Side-chain swaps in a minibinder against a Kribbella HocA family protein

The target was an Immunity 26/phosphotriesterase HocA family protein from Kribbella, or possibly one domain of it: MGESITEGDLVAIPLNGGDAYAVGVVARRASSGLLLAYFSGKKFSGVPTVTAANFDPEESVWITRVGDLGLIEGTWKPIGSLPRWDRRQWPVPIFGRFEELSGRYFRSKYDDELAYKGQALSTEEVVRQLPEDGLAGAEFAELRLQRLLAAEPIQAV

The starting design was a 76-residue minibinder: MSLKDLLLKASSSGDSETLKKFASYVDEMSDKNKGKLSEKEAVRMVGYAYDDAKQRYPGFNLSNDELLAVVKYLFR

Co-folded model of the target and the binder:
Amino acid sequence: MGESITEGDLVAIPLNGGDAYAVGVVARRASSGLLLAYFSGKKFSGVPTVTAANFDPEESVWITRVGDLGLIEGTWKPIGSLPRWDRRQWPVPIFGRFEELSGRYFRSKYDDELAYKGQALSTEEVVRQLPEDGLAGAEFAELRLQRLLAAEPIQAV
Amino acid sequence: MSLKDLLLKASSSGDSETLKKFASYVDEMSDKNKGKLSEKEAVRMVGYAYDDAKQRYPGFNLSNDELLAVVKYLFR
Repeated sequence: MGESITEGDLVAIPLNGGDAYAVGVVARRASSGLLLAYFSGKKFSGVPTVTAANFDPEESVWITRVGDLGLIEGTWKPIGSLPRWDRRQWPVPIFGRFEELSGRYFRSKYDDELAYKGQALSTEEVVRQLPEDGLAGAEFAELRLQRLLAAEPIQAV
Repeated sequence: MSLKDLLLKASSSGDSETLKKFASYVDEMSDKNKGKLSEKEAVRMVGYAYDDAKQRYPGFNLSNDELLAVVKYLFR
């Protein structure tokens, strides 16, 4: 078996049954089985090299907590480790949440193990600018990335 | 039947507001996975959502039967 995917690794996420691949950074891998993933706007015809896949965190199209099923089952393919990994450049962000039942907006905080640490009342204007709070399944993440990247050109590997 | 209705019907707890919040959160995840979850993914996502709820709402607890019902709701 190969090395397990760890914090600071790039992974390729299959889109549309493997017709293309999105790219993400595993910024945290919690012992609970949750990941903090930063997903790139790049789309590839296969599993790219680290050099081709590499991106800055500010280029992310989606940042979320996501389950590790894709890593466990091998459907999310290892690309390689980011050079000069520094988790401070890939923080656990403040997340924005709209609580439908109360109609209120919150800023949610999680620690480096992705455990909930609290929330503070906020506004729609602030929350709209934050990554969306929530949990994604690996299967949901594939579908959402397929939609987010639908117009992106496929880069040849 | 909505997940909120299912949990309120099944629950003996007096904390219906917390159950509604949990149901709403789980239901939101279900809408985001409109292509349907596999049973394996549904089990894992309920576990994560339940862990969130226990941290957000002190004393929040569900029986194994209630958790299974949530899994079946997401897997439906």

The target site combined hydrophobic side chains (L34, L69, L135, F140) and accessible backbone from L135 to E139 with basic R65 and R97 and acidic D68, E73, E132 and D133. The binder met it with helices 2 and 3 and the loop between them.

All structures and effects were computed, not measured, by comparing predicted interfaces. Each mutant was made from, and judged against, the best design so far, called the incumbent. Swaps always name binder residues.

1. R44W+R56Q had a strongly negative predicted effect. Binder R44 had formed a salt bridge with target D68, while binder R56 had paired with target D133 and hydrogen-bonded to target Y110 and Q119. With both charges gone, the binder could not be placed reliably, and either swap might have been responsible.

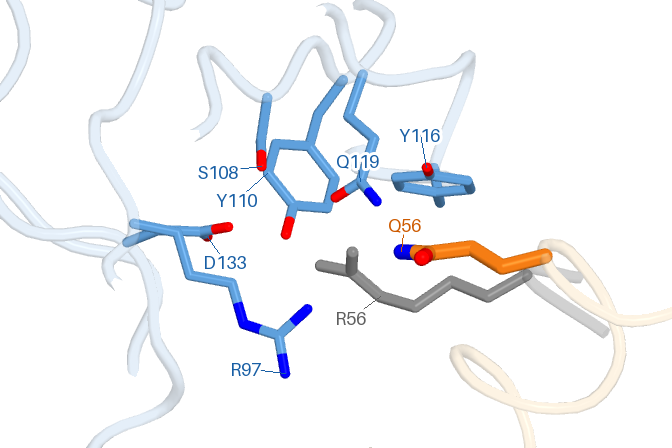
R56Q laid onto the earlier pose, with the old side chain gray, the new one orange and target residues, including Y110, Y116, Q119 and D133, blue. Only one of the repeated predictions is pictured each time, with dashes for its possible hydrogen bonds; the text follows the consensus of the predictions, so the two can differ.

2. K21N+R44H was a poorer predicted binder. Histidine kept the contact with target L69 but lost the salt bridge to target D68, as might be expected of a shorter, mostly neutral side chain. Binder K21 had only grazed target L101, making position 44 the likelier cause.

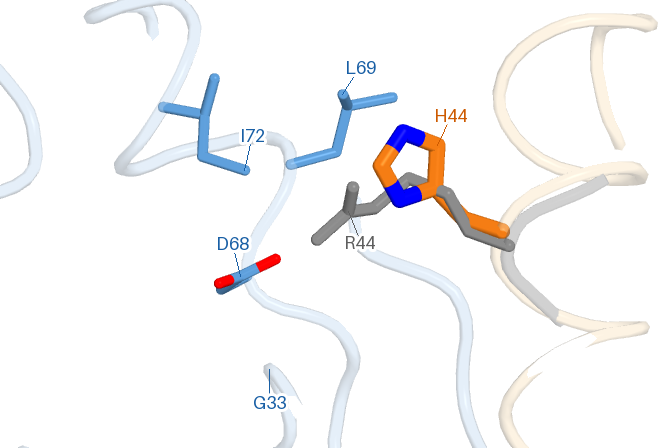
R44H beside target D68, L69 and I72.

3. With Y25L+E41Y, predicted affinity decreased sharply. Binder Y25 had hydrogen-bonded to target R65, and binder E41 to the backbone of target A138 and E139. No dependable complex emerged, perhaps because leucine has no hydroxyl and a bulky tyrosine cannot engage backbone NH groups as a carboxylate does.

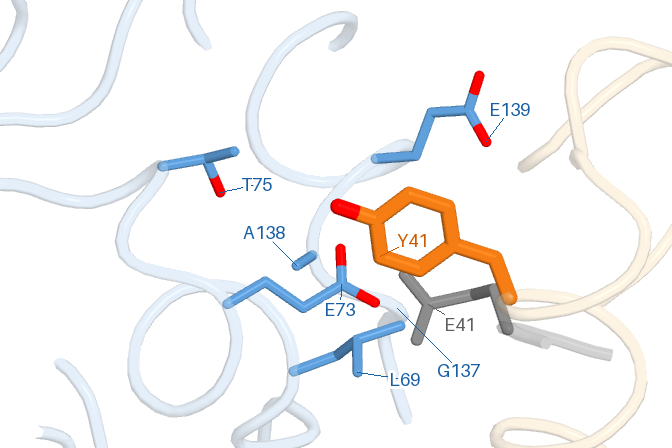
E41Y beside target L69, G137, A138 and E139.

4. The calculation heavily disfavored E28M+K32L+Y48K. Binder E28 had lacked a regular partner, but binder K32 had paired with target E132, and the ring of binder Y48 had rested against target G33, L34, G67 and L135. Losing a salt bridge while putting charge on a nonpolar patch may explain why the placement became uncertain.

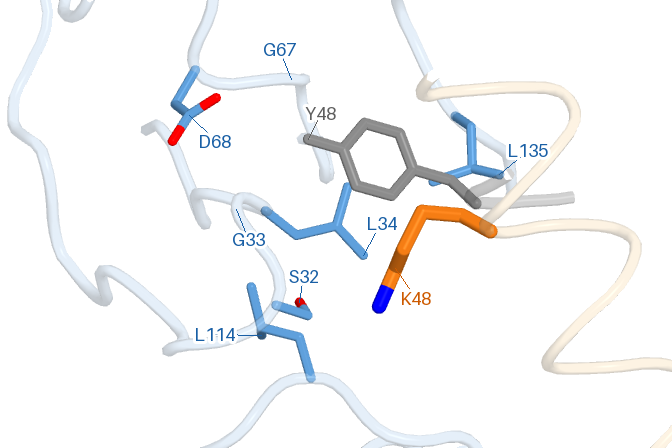
Y48K laid onto the earlier pose, near target G33, L34, G67 and L135.

5. L8K left predicted affinity essentially unchanged. Neither leucine nor lysine at this helix 1 position made lasting contact with the target, and the starting design remained the incumbent.

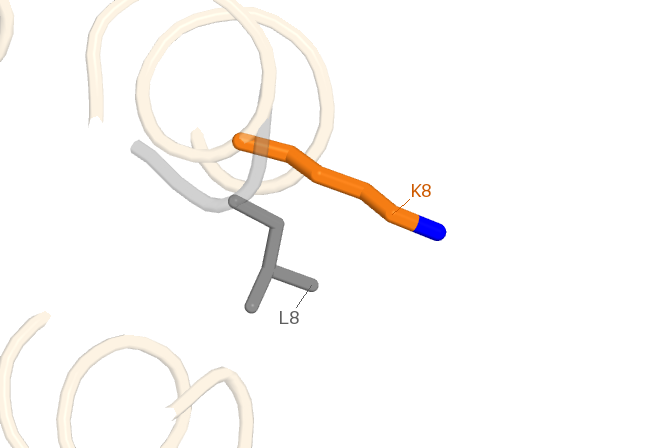
L8K with the old binder laid onto the new pose and no target residue close enough to draw.

6. For L37F+R44S+Y57F, the predicted effect was negative. Binder loop residues L37 and Y57 had made only marginal contacts, whereas serine at 44 gave up both target D68 and L69. This again suggested a need for arginine's reach and charge, although the swap was not tested alone.

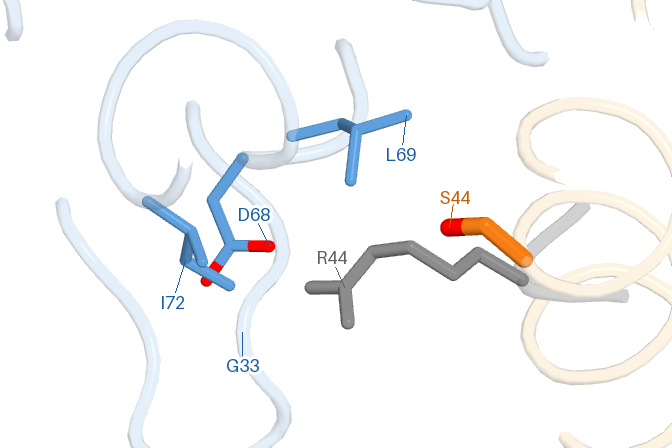
R44S with target D68, L69 and I72.

7. R56Y was a much poorer predicted binder. Tyrosine could not replace the charge that had paired with target D133, and the complex lost its defined arrangement. Arginine's polar contacts apparently outweighed any repulsion from nearby target R65 and R97.

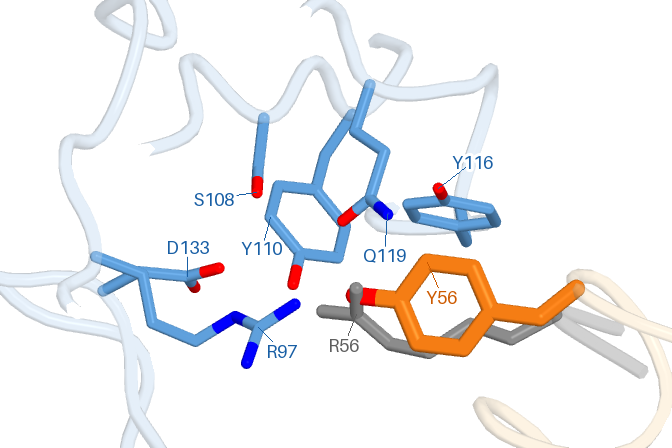
R56Y among target R97, Y110, Y116, Q119 and D133.

8. R56K decreased predicted affinity steeply. Lysine preserved the charge, yet no reliable binding mode remained. The position probably depended on arginine's flat guanidinium group, which can donate several hydrogen bonds while lying against a ring such as target Y116.

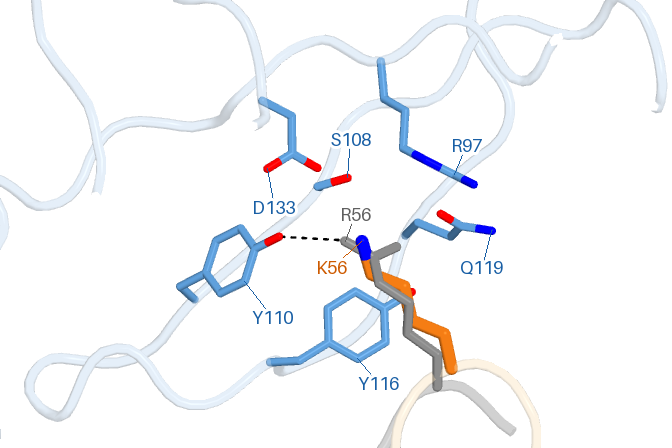
R56K among target Y110, Y116, Q119 and D133.

9. K40R was strongly disfavored by the calculation. In helix 3, binder K40 had leaned on target L69 and formed a salt bridge with target E73. Arginine could in principle do both, so the contacts did not explain why the binder no longer docked convincingly.

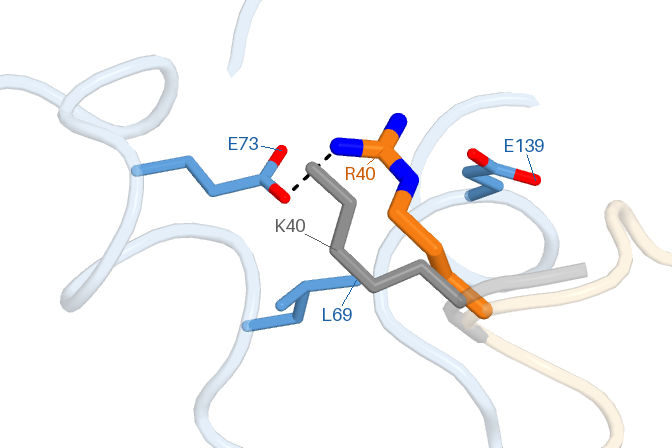
K40R beside target L69, E73 and E139.

10. S38N+M45P+A49L had a large negative predicted effect. Binder S38 had hydrogen-bonded to target E139, binder M45 had covered target L135 through G137, and binder A49 had just brushed target L135. Proline may have distorted helix 3, but without a trustworthy structure or separate tests the cause stayed open.

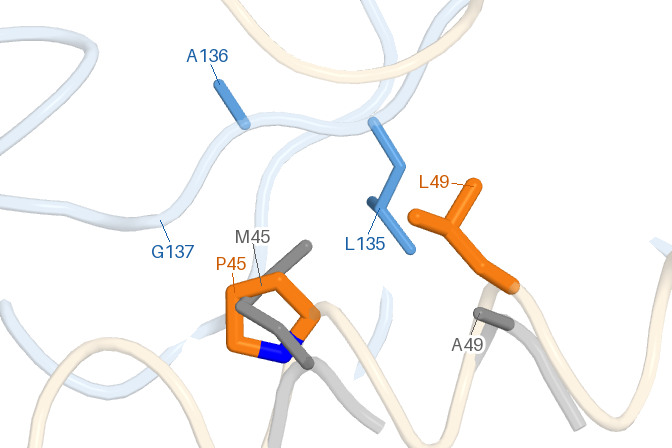
M45P+A49L opposite target L135, A136 and G137.

11. Predicted affinity decreased with E28Q+K36E+M45Q. Binder E36 gained a salt bridge to target R147, and binder Q28 skimmed target E132. However, binder Q45 left the target's L135 to G137 stretch for target F140, and binder E41 lost its hydrogen bond to target A138. The new ion pair seemingly could not offset a disturbed interface center.

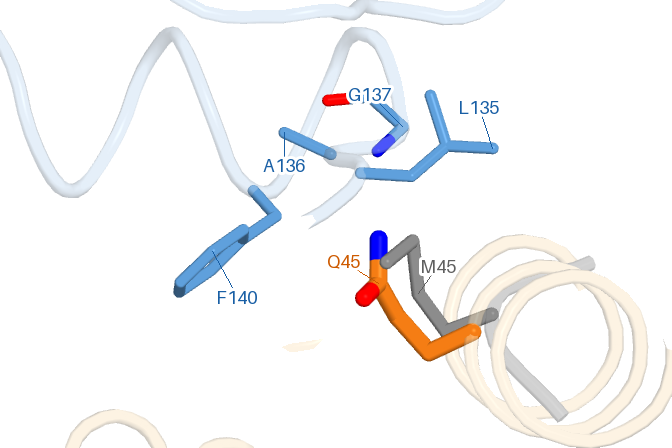
M45Q near target L135, A136, G137 and F140, with the old binder laid onto the new pose.

12. D52E increased predicted affinity. Both acids formed a salt bridge from helix 3 to target R65, so the gain did not come from a new partner. Glutamate's extra methylene plausibly let the same pair meet with better geometry. This mutant became the incumbent.

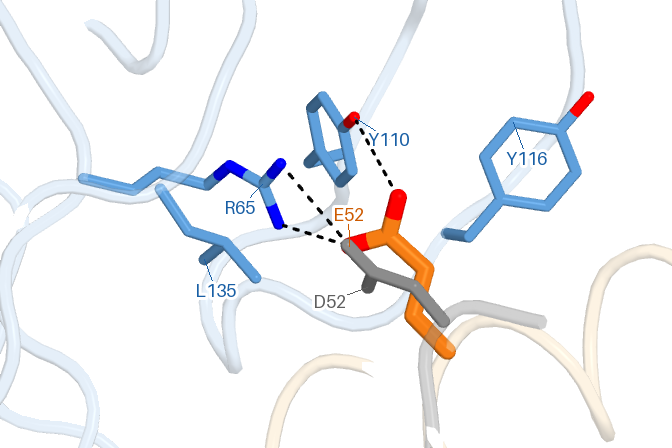
D52E beside target R65, Y110 and Y116.

13. Y25V+L37A+E41D made a far poorer predicted binder. Valine lost the tyrosine's contacts with target R65, R97 and L135, and binder R56 lost its hydrogen bond to target Q119. Binder D41 retained the backbone hydrogen bonds and position 37 stayed peripheral, so suspicion fell on Y25V, without proof.

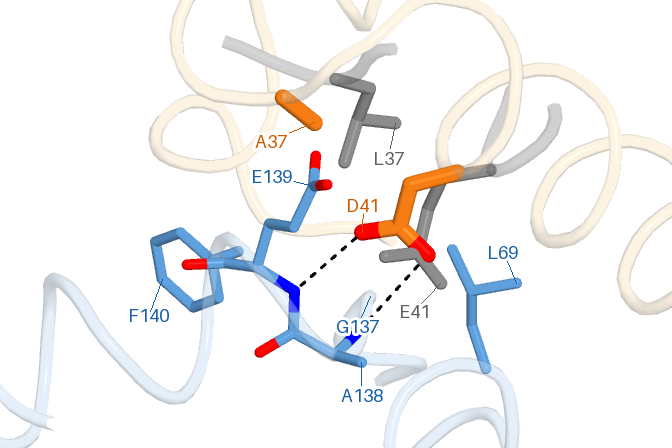
E41D+L37A near target L69, G137, A138 and E139.

14. The calculation disfavored K32I+K40N. Isoleucine no longer reached target E132 or F140, while asparagine let go of target L69 and kept only a hydrogen bond to target E73. Lysine probably suited both places because it offers a nonpolar stem as well as a charged tip.

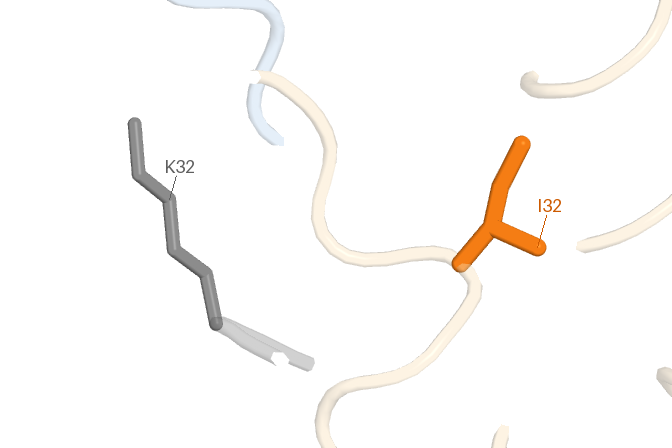
K32I with the old binder laid onto the new pose and no target residue near enough to show.

15. M29F+N33K had a negative predicted effect. In helix 2, phenylalanine still touched target L135, but lysine lost the asparagine's contact with target F140. The salt bridge between binder K32 and target E132 also disappeared, suggesting that the helix sat less well.

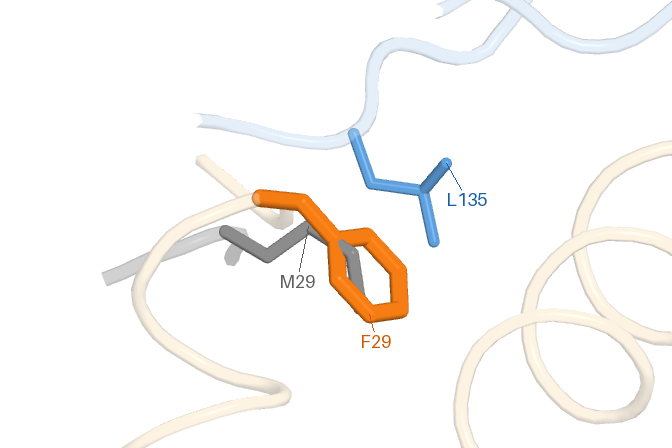
M29F beside target L135.

16. S30L+Y48F was a better predicted binder. Leucine reached target L135, where serine had made no lasting contact. Phenylalanine stayed against target G33 and L34 despite losing the tyrosine's hydrogen bonds. Helix 2 contacts also shifted: binder M29 formed a backbone-to-backbone hydrogen bond with target L135, while binder Y25 released target R65 and L135. The new hydrophobic contact may have helped, though neither swap was isolated. Both joined D52E in the incumbent.

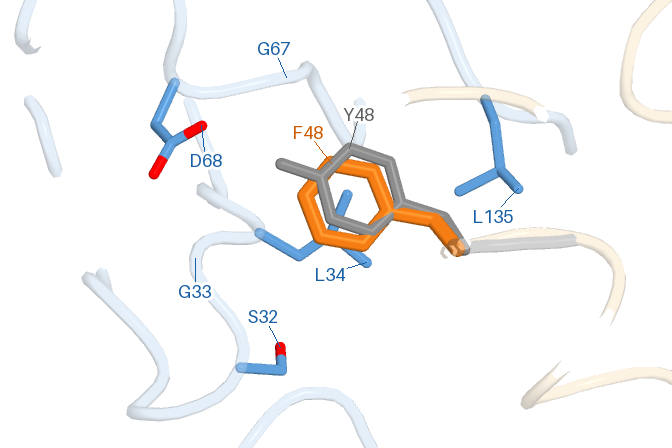
Y48F beside target G33, L34, G67 and D68.

17. With E41V+E52Q, the predicted effect was strongly negative. Valine's side chain could not hydrogen-bond to the backbone of target A138 and E139, and glutamine could not form a salt bridge with target R65. Either loss might have left the binder without a settled position.

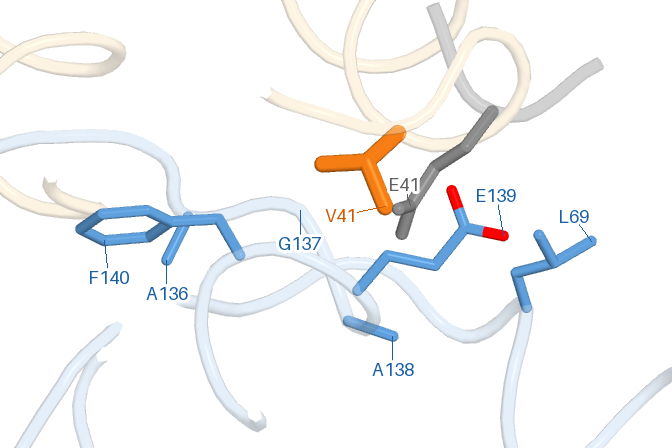
E41V laid onto the earlier pose, near target L69, G137, A138 and E139.

18. L8K+D15L+F75L was favored by the calculation. These positions, in helix 1, a loop and helix 4, had no persistent target partners before or after, so contacts did not explain the gain. L8K alone had been neutral in an earlier background, and an indirect effect on the fold was possible. All three swaps entered the incumbent.

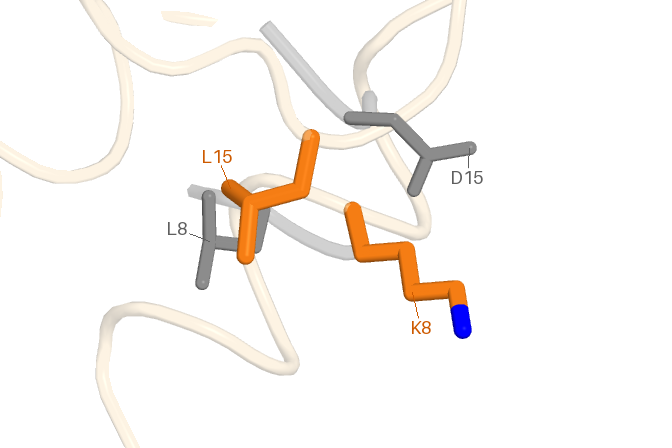
L8K+D15L with the old binder laid onto the new pose and no target residue within drawing range.

19. E52R greatly decreased predicted affinity. Glutamate had paired with target R65 and rested against target Y116. Arginine reversed that charge, and the resulting repulsion probably explained why no credible complex formed.

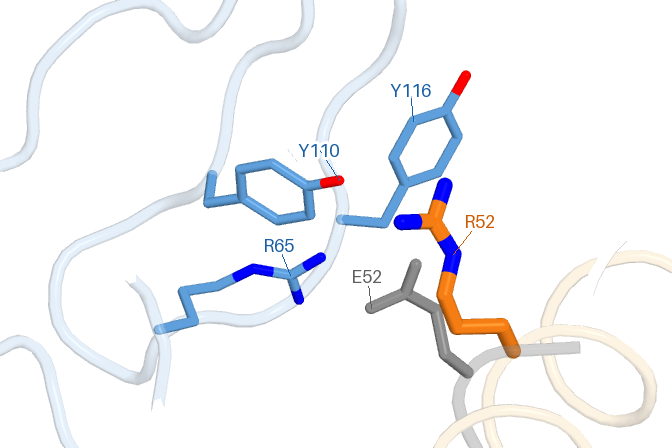
E52R laid onto the earlier pose, near target R65, Y110 and Y116.

The best design was mutant 18, a far better predicted binder than the start, carrying L8K+D15L+S30L+Y48F+D52E+F75L: MSLKDLLKKASSSGLSETLKKFASYVDEMLDKNKGKLSEKEAVRMVGFAYDEAKQRYPGFNLSNDELLAVVKYLLR

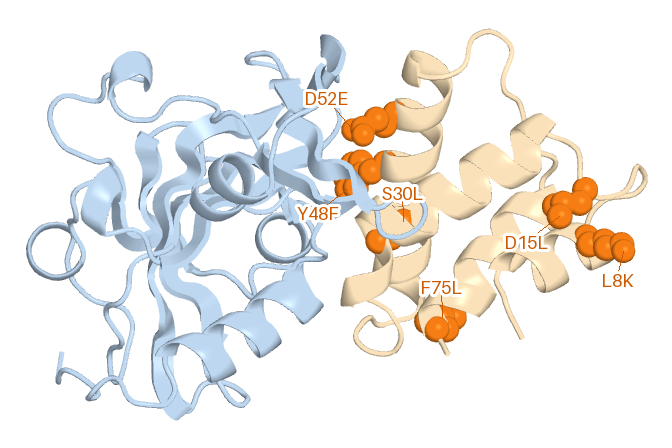
The final complex, with the target pale blue, the binder pale orange and side chains that differ from the start as orange spheres.

Against this target, the predictions favored specific charged side chains along binder helix 3. Single swaps gave the clearest evidence: glutamate at 52 facing target R65, lysine at 40 facing target E73, and arginine at 56 against target Y116, although that arginine's early polar contacts were absent from the final model. Combined swaps suggested keeping binder R44 for target D68, and binder E41 for the backbone of target A138 and E139.

Around the target's L135 loop and L34, the predictions favored nonpolar binder residues M29, L30, M45 and F48, with binder K32 and N33 against target F140, though none of these was tested alone. They disfavored a positive charge at binder position 52, as well as combinations that put proline or glutamine at 45 or lysine at 48. Matching charge was not enough, since exchanging lysine and arginine at binder position 40 or 56 sharply lowered predicted affinity.